# A minibinder for a halobacterial pyridoxamine 5'-phosphate oxidase-like FMN-binding protein

The starting design was a 66-residue helical minibinder that laid its first helix across strands, loops and helices of this halobacterial target.

Target sequence: MTATALTRDEIDAFLRAQGTGVLSLTDGAETYAVPESFGYEGGSLYFQLVSDSDSQKLSFIETTNIATLTAFTDDPPRSVLVRGPLEPVPEADQERASSAIAANATIPALNVSLETATDELAFEFYRLVPRELSGRAFDPGP

Starting binder: MSEKVKRIVALSNYGARNRAVDAEELSKKIFDMIIDVIENDPEATEKDIKLAIKMFLNFVEVREKQ

Modelled complex:
Amino acid sequence: MTATALTRDEIDAFLRAQGTGVLSLTDGAETYAVPESFGYEGGSLYFQLVSDSDSQKLSFIETTNIATLTAFTDDPPRSVLVRGPLEPVPEADQERASSAIAANATIPALNVSLETATDELAFEFYRLVPRELSGRAFDPGP
Amino acid sequence: MSEKVKRIVALSNYGARNRAVDAEELSKKIFDMIIDVIENDPEATEKDIKLAIKMFLNFVEVREKQ
């Protein structure tokens, strides 16, 4: 298995097609990793995250300086890492965030059971602004 | 964007992509939520209501193509 670097165009195409990954957060000692759906638009990743009753996730969002989004496929075998700050989306940009998520996300962003009353959940828009993007393709050897 | 509109957006995206969900049943729930926003949500702007309707129609349209 030979690993090669993806070009920026290949990374962009991957992120437009693959709207789910693992969002990794930290408090400096512990890691908190959770599957999330995202939209990819204008070079940024957009999320709609549950924000009120999951105090652990909110705490990790607040302590994380650089978050990581990891996405991968098995066929073909590819992976992409996106590293950067995870920040609230300003109100003026929330319509843009909504549209990006609707266009791209492949699995719902709800990390709670629908058995929970959805009219009591709070959601906030966040964006991951990439400082580093890297991708790998894993091909059979010679 | 008001909290109720954010819920409508979340549910619309969920329903559009989750084929296991009964589209007719969720559509009725989202429609009722939109009516509630129009009647009872003083924080929802006209722009918010327009977005909620757009997201609901996107959900309905995606599921009709299935």
């Amino acid at each position: 298995m030979t690993a090669t670097a993806l070009t920026r165009d290949e990374i962009d195409a991957f992120l437009r097609a693959q709207g789910t990954g693992v969002l990794s957060l930290t408090d400096g000692a512990e890691t908190y990793a959770v599957p999330e759906s995202f939209g990819y638009e204008g070079g940024s990743l957009y999320f709609q995250l549950v924000s009120d009753s999951d105090s652990q996730k909110l705490s990790f969002i607040e302590t994380t300086n650089i978050a990581t989004l990891t996405a991968f496929t098995d066929d073909p075998p590819r992976s992409v890492l996106v590293r950067g700050p995870l920040e609230p989306v300003p109100e003026a940009d929330q319509e843009r965030a909504s549209s990006a998520i609707a266009a791209n996300a492949t699995i719902p962003a709800l990390n709670v059971s629908l058995e929970t009353a959805t009219d009591e959940l709070a959601f906030e828009f966040y964006r991951l602004v990439p400082r580093e993007l890297s991708g790998r393709a894993f091909d059979p050897g010679p | 964007m008001s909290e109720k509109v954010k819920r409508i957006v979340a549910l619309s995206n969920y329903g559009a992509r989750n084929r296991a969900v009964d589209a007719e049943e969720l559509s009725k729930k989202i429609f009722d939520m939109i009516i509630d926003v129009i009647e009872n949500d003083p924080e929802a702007t006209e722009k918010d209501i327009k977005l909620a309707i757009k997201m609901f129609l996107n959900f309905v349209e995606v599921r009709e193509k299935q």

On the binder's helix 1, Lys6, Arg7 and Ala10 gathered around target Phe123, while Tyr14 and Arg17 reached the loop around target Pro108. Helix 3 rested against target Glu95 and Ser98. All structures and binding outcomes here were computed, not measured. Each round mutated the best binder so far, called the incumbent.

## Around target Phe123 and the flanking helices

Round 1 put histidine in place of Arg7, and the predicted complex was far less stable. Arginine had lain against target Phe123 and hydrogen-bonded to the backbone of Leu121. The variant could not be placed reliably, so histidine's contacts were unknown.

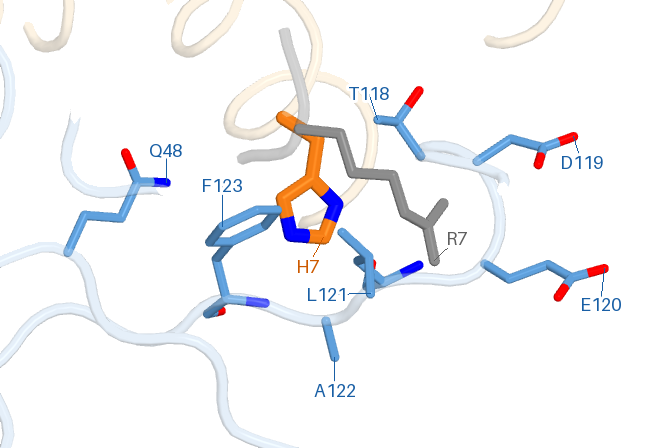
Histidine (orange) in place of Arg7 (gray), laid onto the earlier pose, with target residues including Leu121 and Phe123 in blue. These views use one predicted model apiece and draw its polar contacts as dashes; some don't hold up in repeat predictions, and the text doesn't count them.

In round 2, lysine in place of Glu3 and phenylalanine in place of Asn58 seemed to lower predicted affinity. Glu3 had sat near the like-charged target Glu124, and Asn58 had grazed target Ala102. No dependable pose emerged, and neither mutation could be blamed alone.

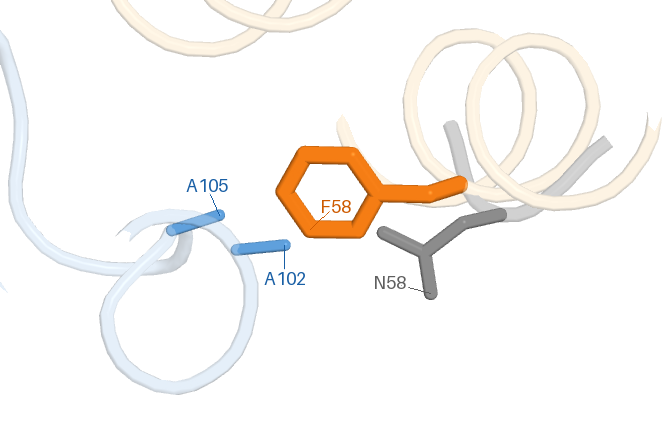
Phenylalanine in place of Asn58, with target Ala102 and Ala105.

Aspartate in place of Glu3 and lysine in place of Arg7 made a looser binder in the round 3 prediction. Asp3 found no steady partner, and Lys7 only brushed target Thr118, Leu121 and Phe123. The binder shifted, and its Lys6 lost contact with target Gln48 and Phe123 while pairing with Glu91.

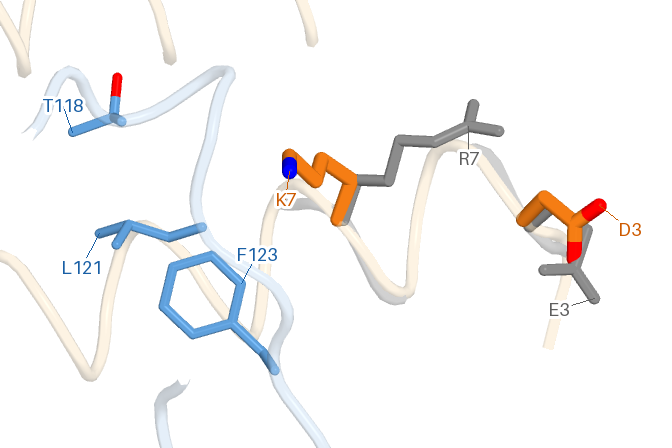
Aspartate in place of Glu3 and lysine in place of Arg7, with the old binder laid onto the new pose beside target Thr118, Leu121 and Phe123.

With tryptophan in place of Ala10 and glutamate in place of Lys29, the round 4 complex was predicted to be more stable. Trp10 kept alanine's backbone hydrogen bond with target Gln48 and its contact with Phe123, and also reached Val50, Leu110 and Leu114. Glu29 gave up lysine's hydrogen bond to target Thr118. The large indole plausibly covered a hydrophobic patch beyond alanine's reach, though it was never tested alone. Both mutations were carried forward.

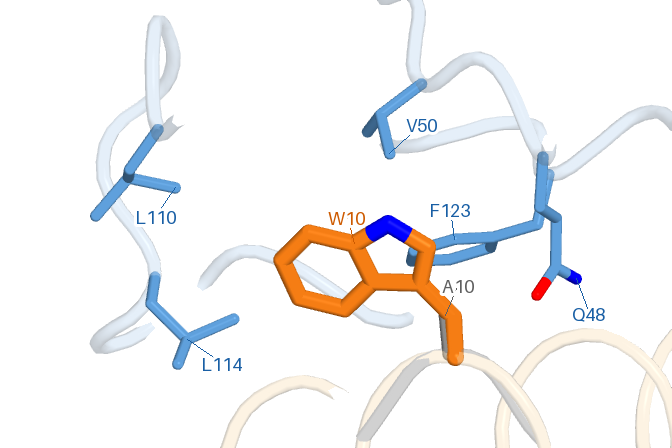
Tryptophan in place of Ala10, among target Gln48, Val50, Leu110, Leu114 and Phe123.

Round 5 tried phenylalanine in place of Arg7, which appeared to leave computed affinity far lower. The ring lay against target Leu114, Ala117, Thr118 and Phe123, but could not make the hydrogen bond that the incumbent's arginine now gave to the Thr118 backbone. Binder Met1 and Tyr14 also lost contacts, suggesting that the ring disturbed the wider fit.

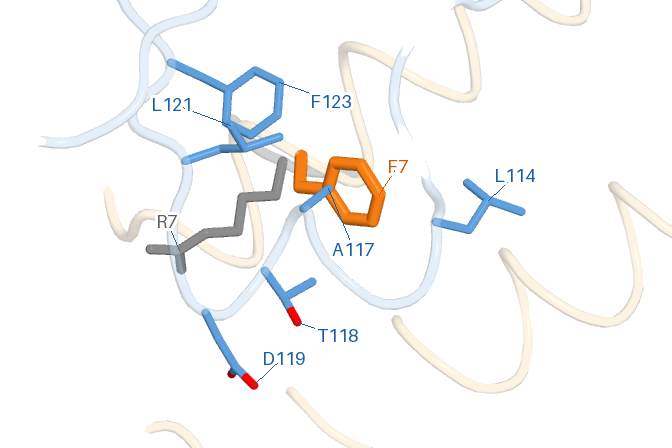
Phenylalanine in place of Arg7, with target Leu114, Ala117, Thr118 and Phe123.

Arginine in place of Leu11, in round 6, was modelled as a far looser binder. Leucine had rested on target Leu114, and the variant had no trustworthy pose. A long, charged side chain probably suited this nonpolar spot poorly.

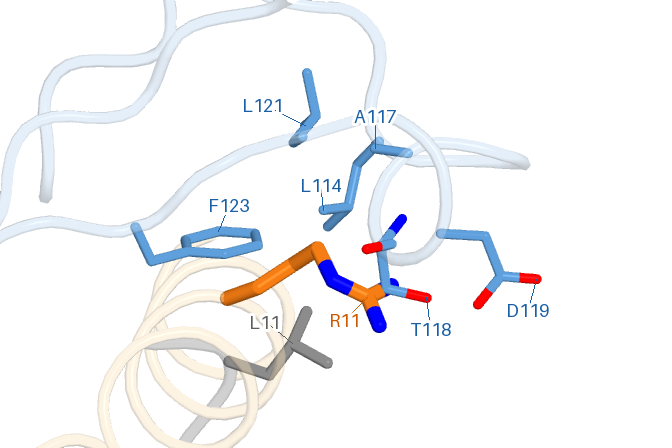
Arginine in place of Leu11, laid onto the earlier pose near target Leu114, Thr118 and Phe123.

## The target's Pro108 loop and Glu95 helix

Given glutamine in place of Arg17 in round 7, the predicted complex was about as stable as before. Arginine had hydrogen-bonded to the backbone of target Ile101 and Asn104, whereas glutamine simply lay against Ala105, Ile107 and Pro108. Those bonds appeared dispensable, but the incumbent stayed.

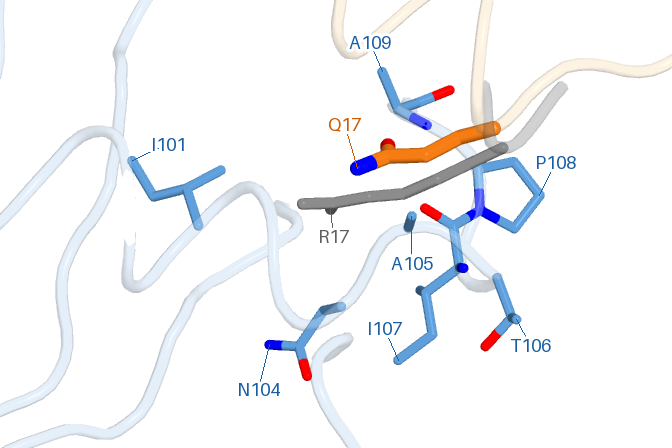
Glutamine in place of Arg17, with target Ile101, Asn104, Ala105, Ile107 and Pro108.

Round 8 brought arginine in place of Lys47 and phenylalanine in place of Leu51, which seemed to raise predicted affinity. Lysine had hardly reached target Glu95, but arginine lay against it and formed a salt bridge. Phe51 kept leucine's partners, target Glu95 and Ser98, perhaps covering them more fully with its broad ring. Either mutation could have contributed, and both entered the incumbent.

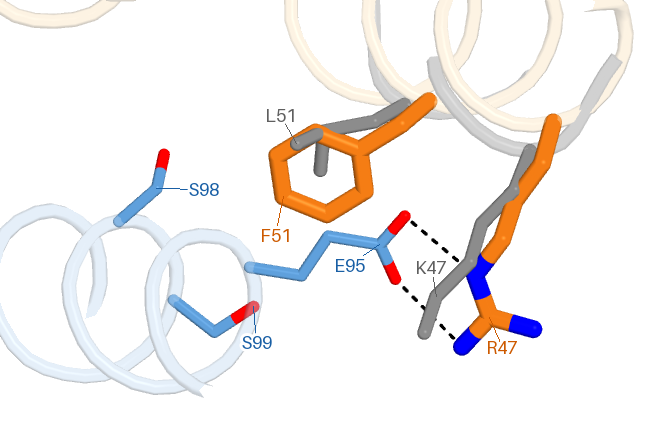
Arginine in place of Lys47 and phenylalanine in place of Leu51, with target Glu95, Ser98 and Ser99.

## Along the binder's first helix

In round 9, glutamine in place of Arg7 made the modelled binding neither tighter nor looser, and was not kept. Glutamine still touched target Phe123 but lost Thr118 and Asp119, including the backbone hydrogen bond. Losing that bond was therefore unlikely to explain the earlier setbacks at this position by itself.

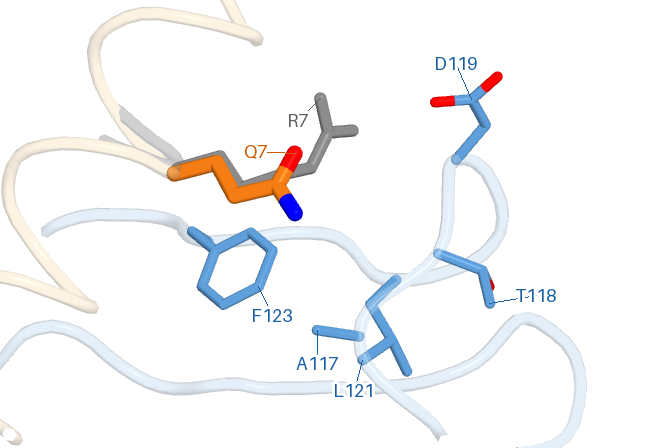
Glutamine in place of Arg7, with target Thr118, Asp119 and Phe123.

With alanine in place of Val9 and aspartate in place of Arg17, round 10 left the predicted complex about equally stable. Position 9 only skimmed the target in either form. Asp17 traded arginine's hydrogen bond, now to the backbone of target Ala102, for contact with Thr106, Ile107 and Pro108. Positive charge seemed unnecessary there, and the incumbent stood.

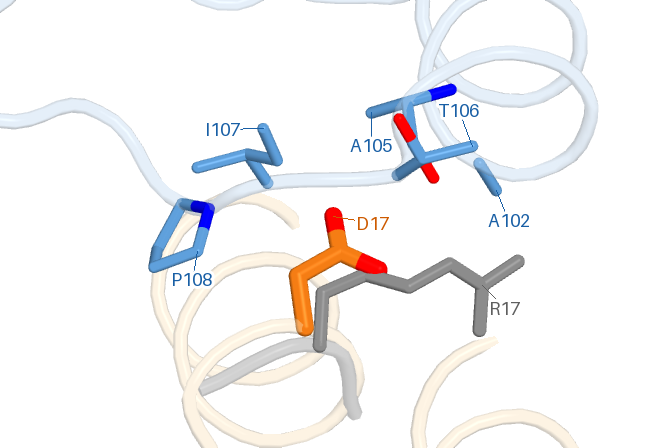
Aspartate in place of Arg17, with target Ala102 and Ala105 through Pro108.

Round 11 combined lysine in place of Glu3 with proline in place of Arg17, apparently lowering computed affinity. The pose shifted, with Lys3 grazing target Leu121 and Pro17 meeting target Pro108 and Leu110. Proline lacks the backbone amide hydrogen that a helix relies on, so it may have distorted helix 1.

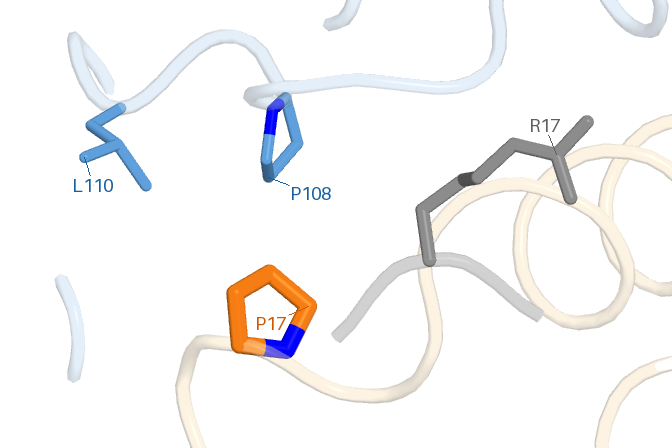
Proline in place of Arg17, with the old binder laid onto the new pose beside target Pro108 and Leu110.

Lysine in place of Arg7 and leucine in place of Tyr14 were predicted in round 12 to bind about as tightly as the incumbent. Lys7 stayed on target Phe123 and hydrogen-bonded to Thr118 and the Ala117 backbone, possibly standing in for arginine. Leu14 met target Ile107, whereas tyrosine had covered Leu110 and Leu114. Neither mutation was retained.

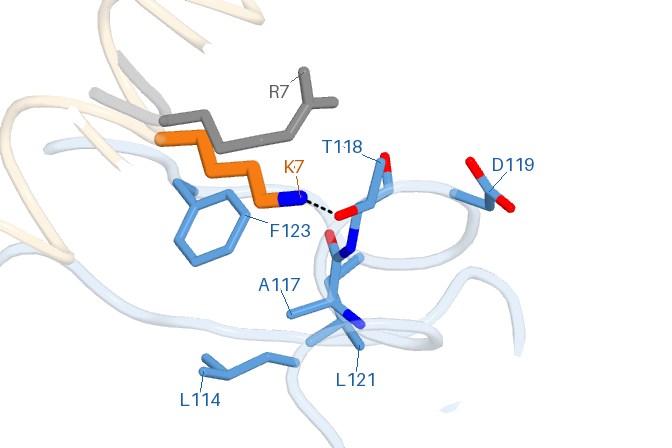
Lysine in place of Arg7, with target Ala117, Thr118 and Phe123.

## Near the target's acidic side chains

When the binder acquired only lysine in place of Glu3, in round 13, the predicted complex became more stable. Lys3 made no lasting contact, so the gain probably came from relieving repulsion between binder Glu3 and target Glu124. This became the incumbent. Because round 11 differed from it only by Pro17, the comparison also tied that loss to the proline.

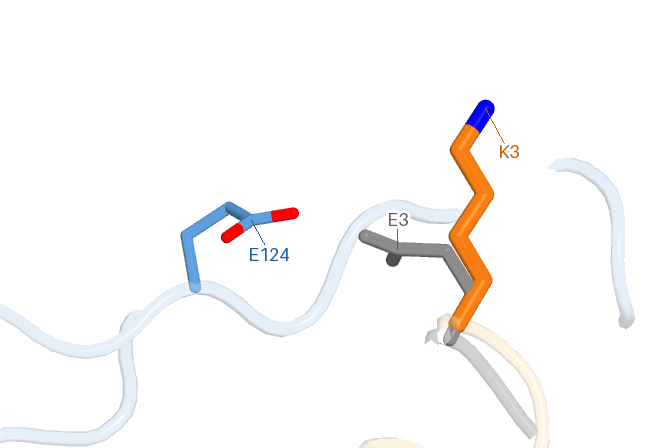
Lysine in place of Glu3, with target Glu124.

In round 14, serine in place of Lys6 seemed to leave predicted affinity far lower. Lysine had stretched along target Phe123, Glu124 and Phe125, with a salt bridge to Glu124 and a backbone hydrogen bond with Gln48. The variant had no reliable pose, and short, neutral serine presumably supplied neither the reach nor the charge.

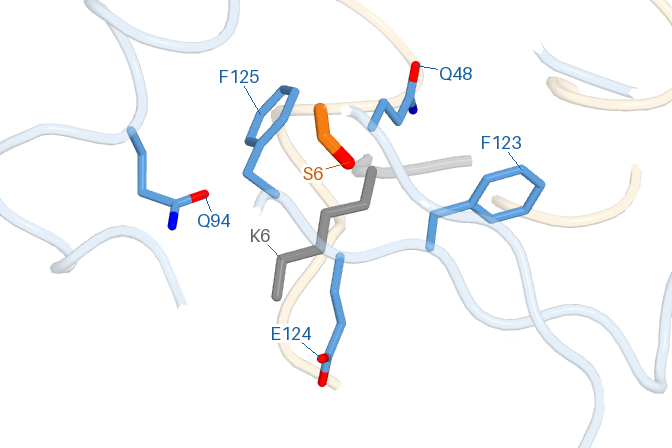
Serine in place of Lys6, with target Gln48, Phe123, Glu124 and Phe125.

Alanine in place of Glu29 and leucine in place of Phe51 made a far looser binder in the round 15 prediction. Position 29 had no steady partner either way. Leu51 kept target Glu95 but lost Ser98, while binder Lys6 left target Phe123 and binder Trp10 left target Val50, although new contacts formed elsewhere. This suggested that the ring helped seat the binder, without excluding a role for Glu29.

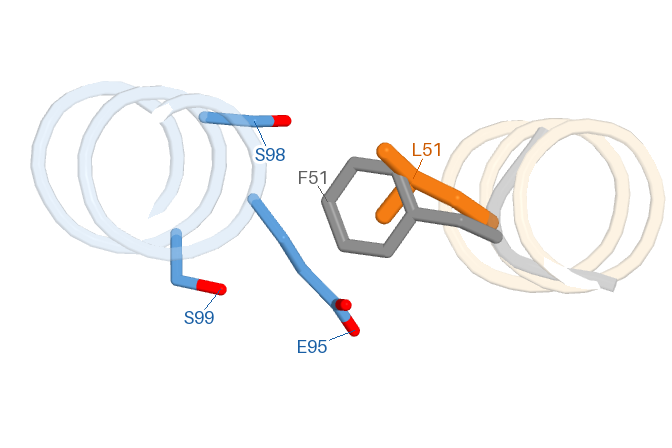
Leucine in place of Phe51, with target Glu95, Ser98 and Ser99.

With only lysine in place of Arg7, the round 16 complex was predicted to be far less stable. Arginine had lain across target Thr118, Asp119 and Phe123, and the variant could not be positioned with confidence. The contacts did not explain why lysine had been tolerated in round 12, alongside Glu3 and Leu14.

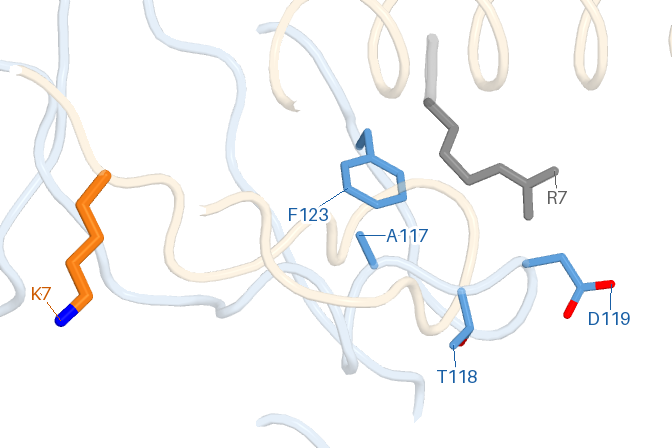
Lysine in place of Arg7, laid onto the earlier pose near target Thr118, Asp119 and Phe123.

## The whole interface

The best design came from round 13 and carried Lys3, Trp10, Glu29, Arg47 and Phe51. Its predicted binding was far better than that of the starting design, and its interface was modelled with confidence.

Final binder: MSKKVKRIVWLSNYGARNRAVDAEELSKEIFDMIIDVIENDPEATERDIKFAIKMFLNFVEVREKQ

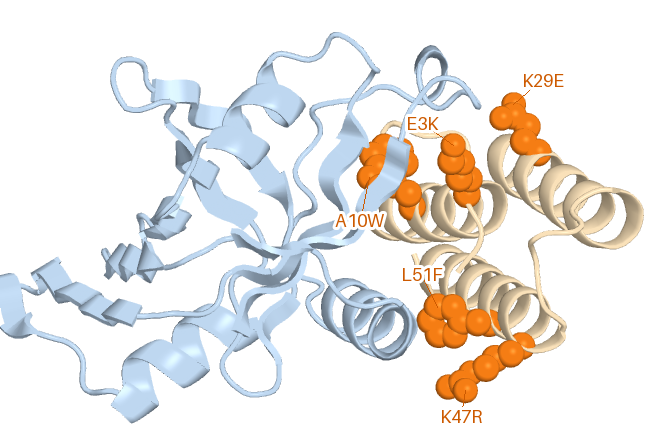
The final complex, with the target pale blue, the binder pale orange and side chains that differ from the start as orange spheres.

The predictions favored a first helix anchored around target Phe123. That meant a long, positive side chain at binder position 6 to pair with target Glu124, a large aromatic at 10 and a nonpolar residue at 11. Arginine was the safest choice at 7, where glutamine was tolerated and lysine depended on its background. On helix 3, the predictions favored Arg47 and Phe51 together against target Glu95 and Ser98. Like Trp10, these were introduced only in paired mutations.

Position 3 did better with lysine than with glutamate, while position 17 accepted polar side chains of differing charge. The predictions argued against histidine or phenylalanine at 7, serine at 6, arginine at 11 and proline at 17.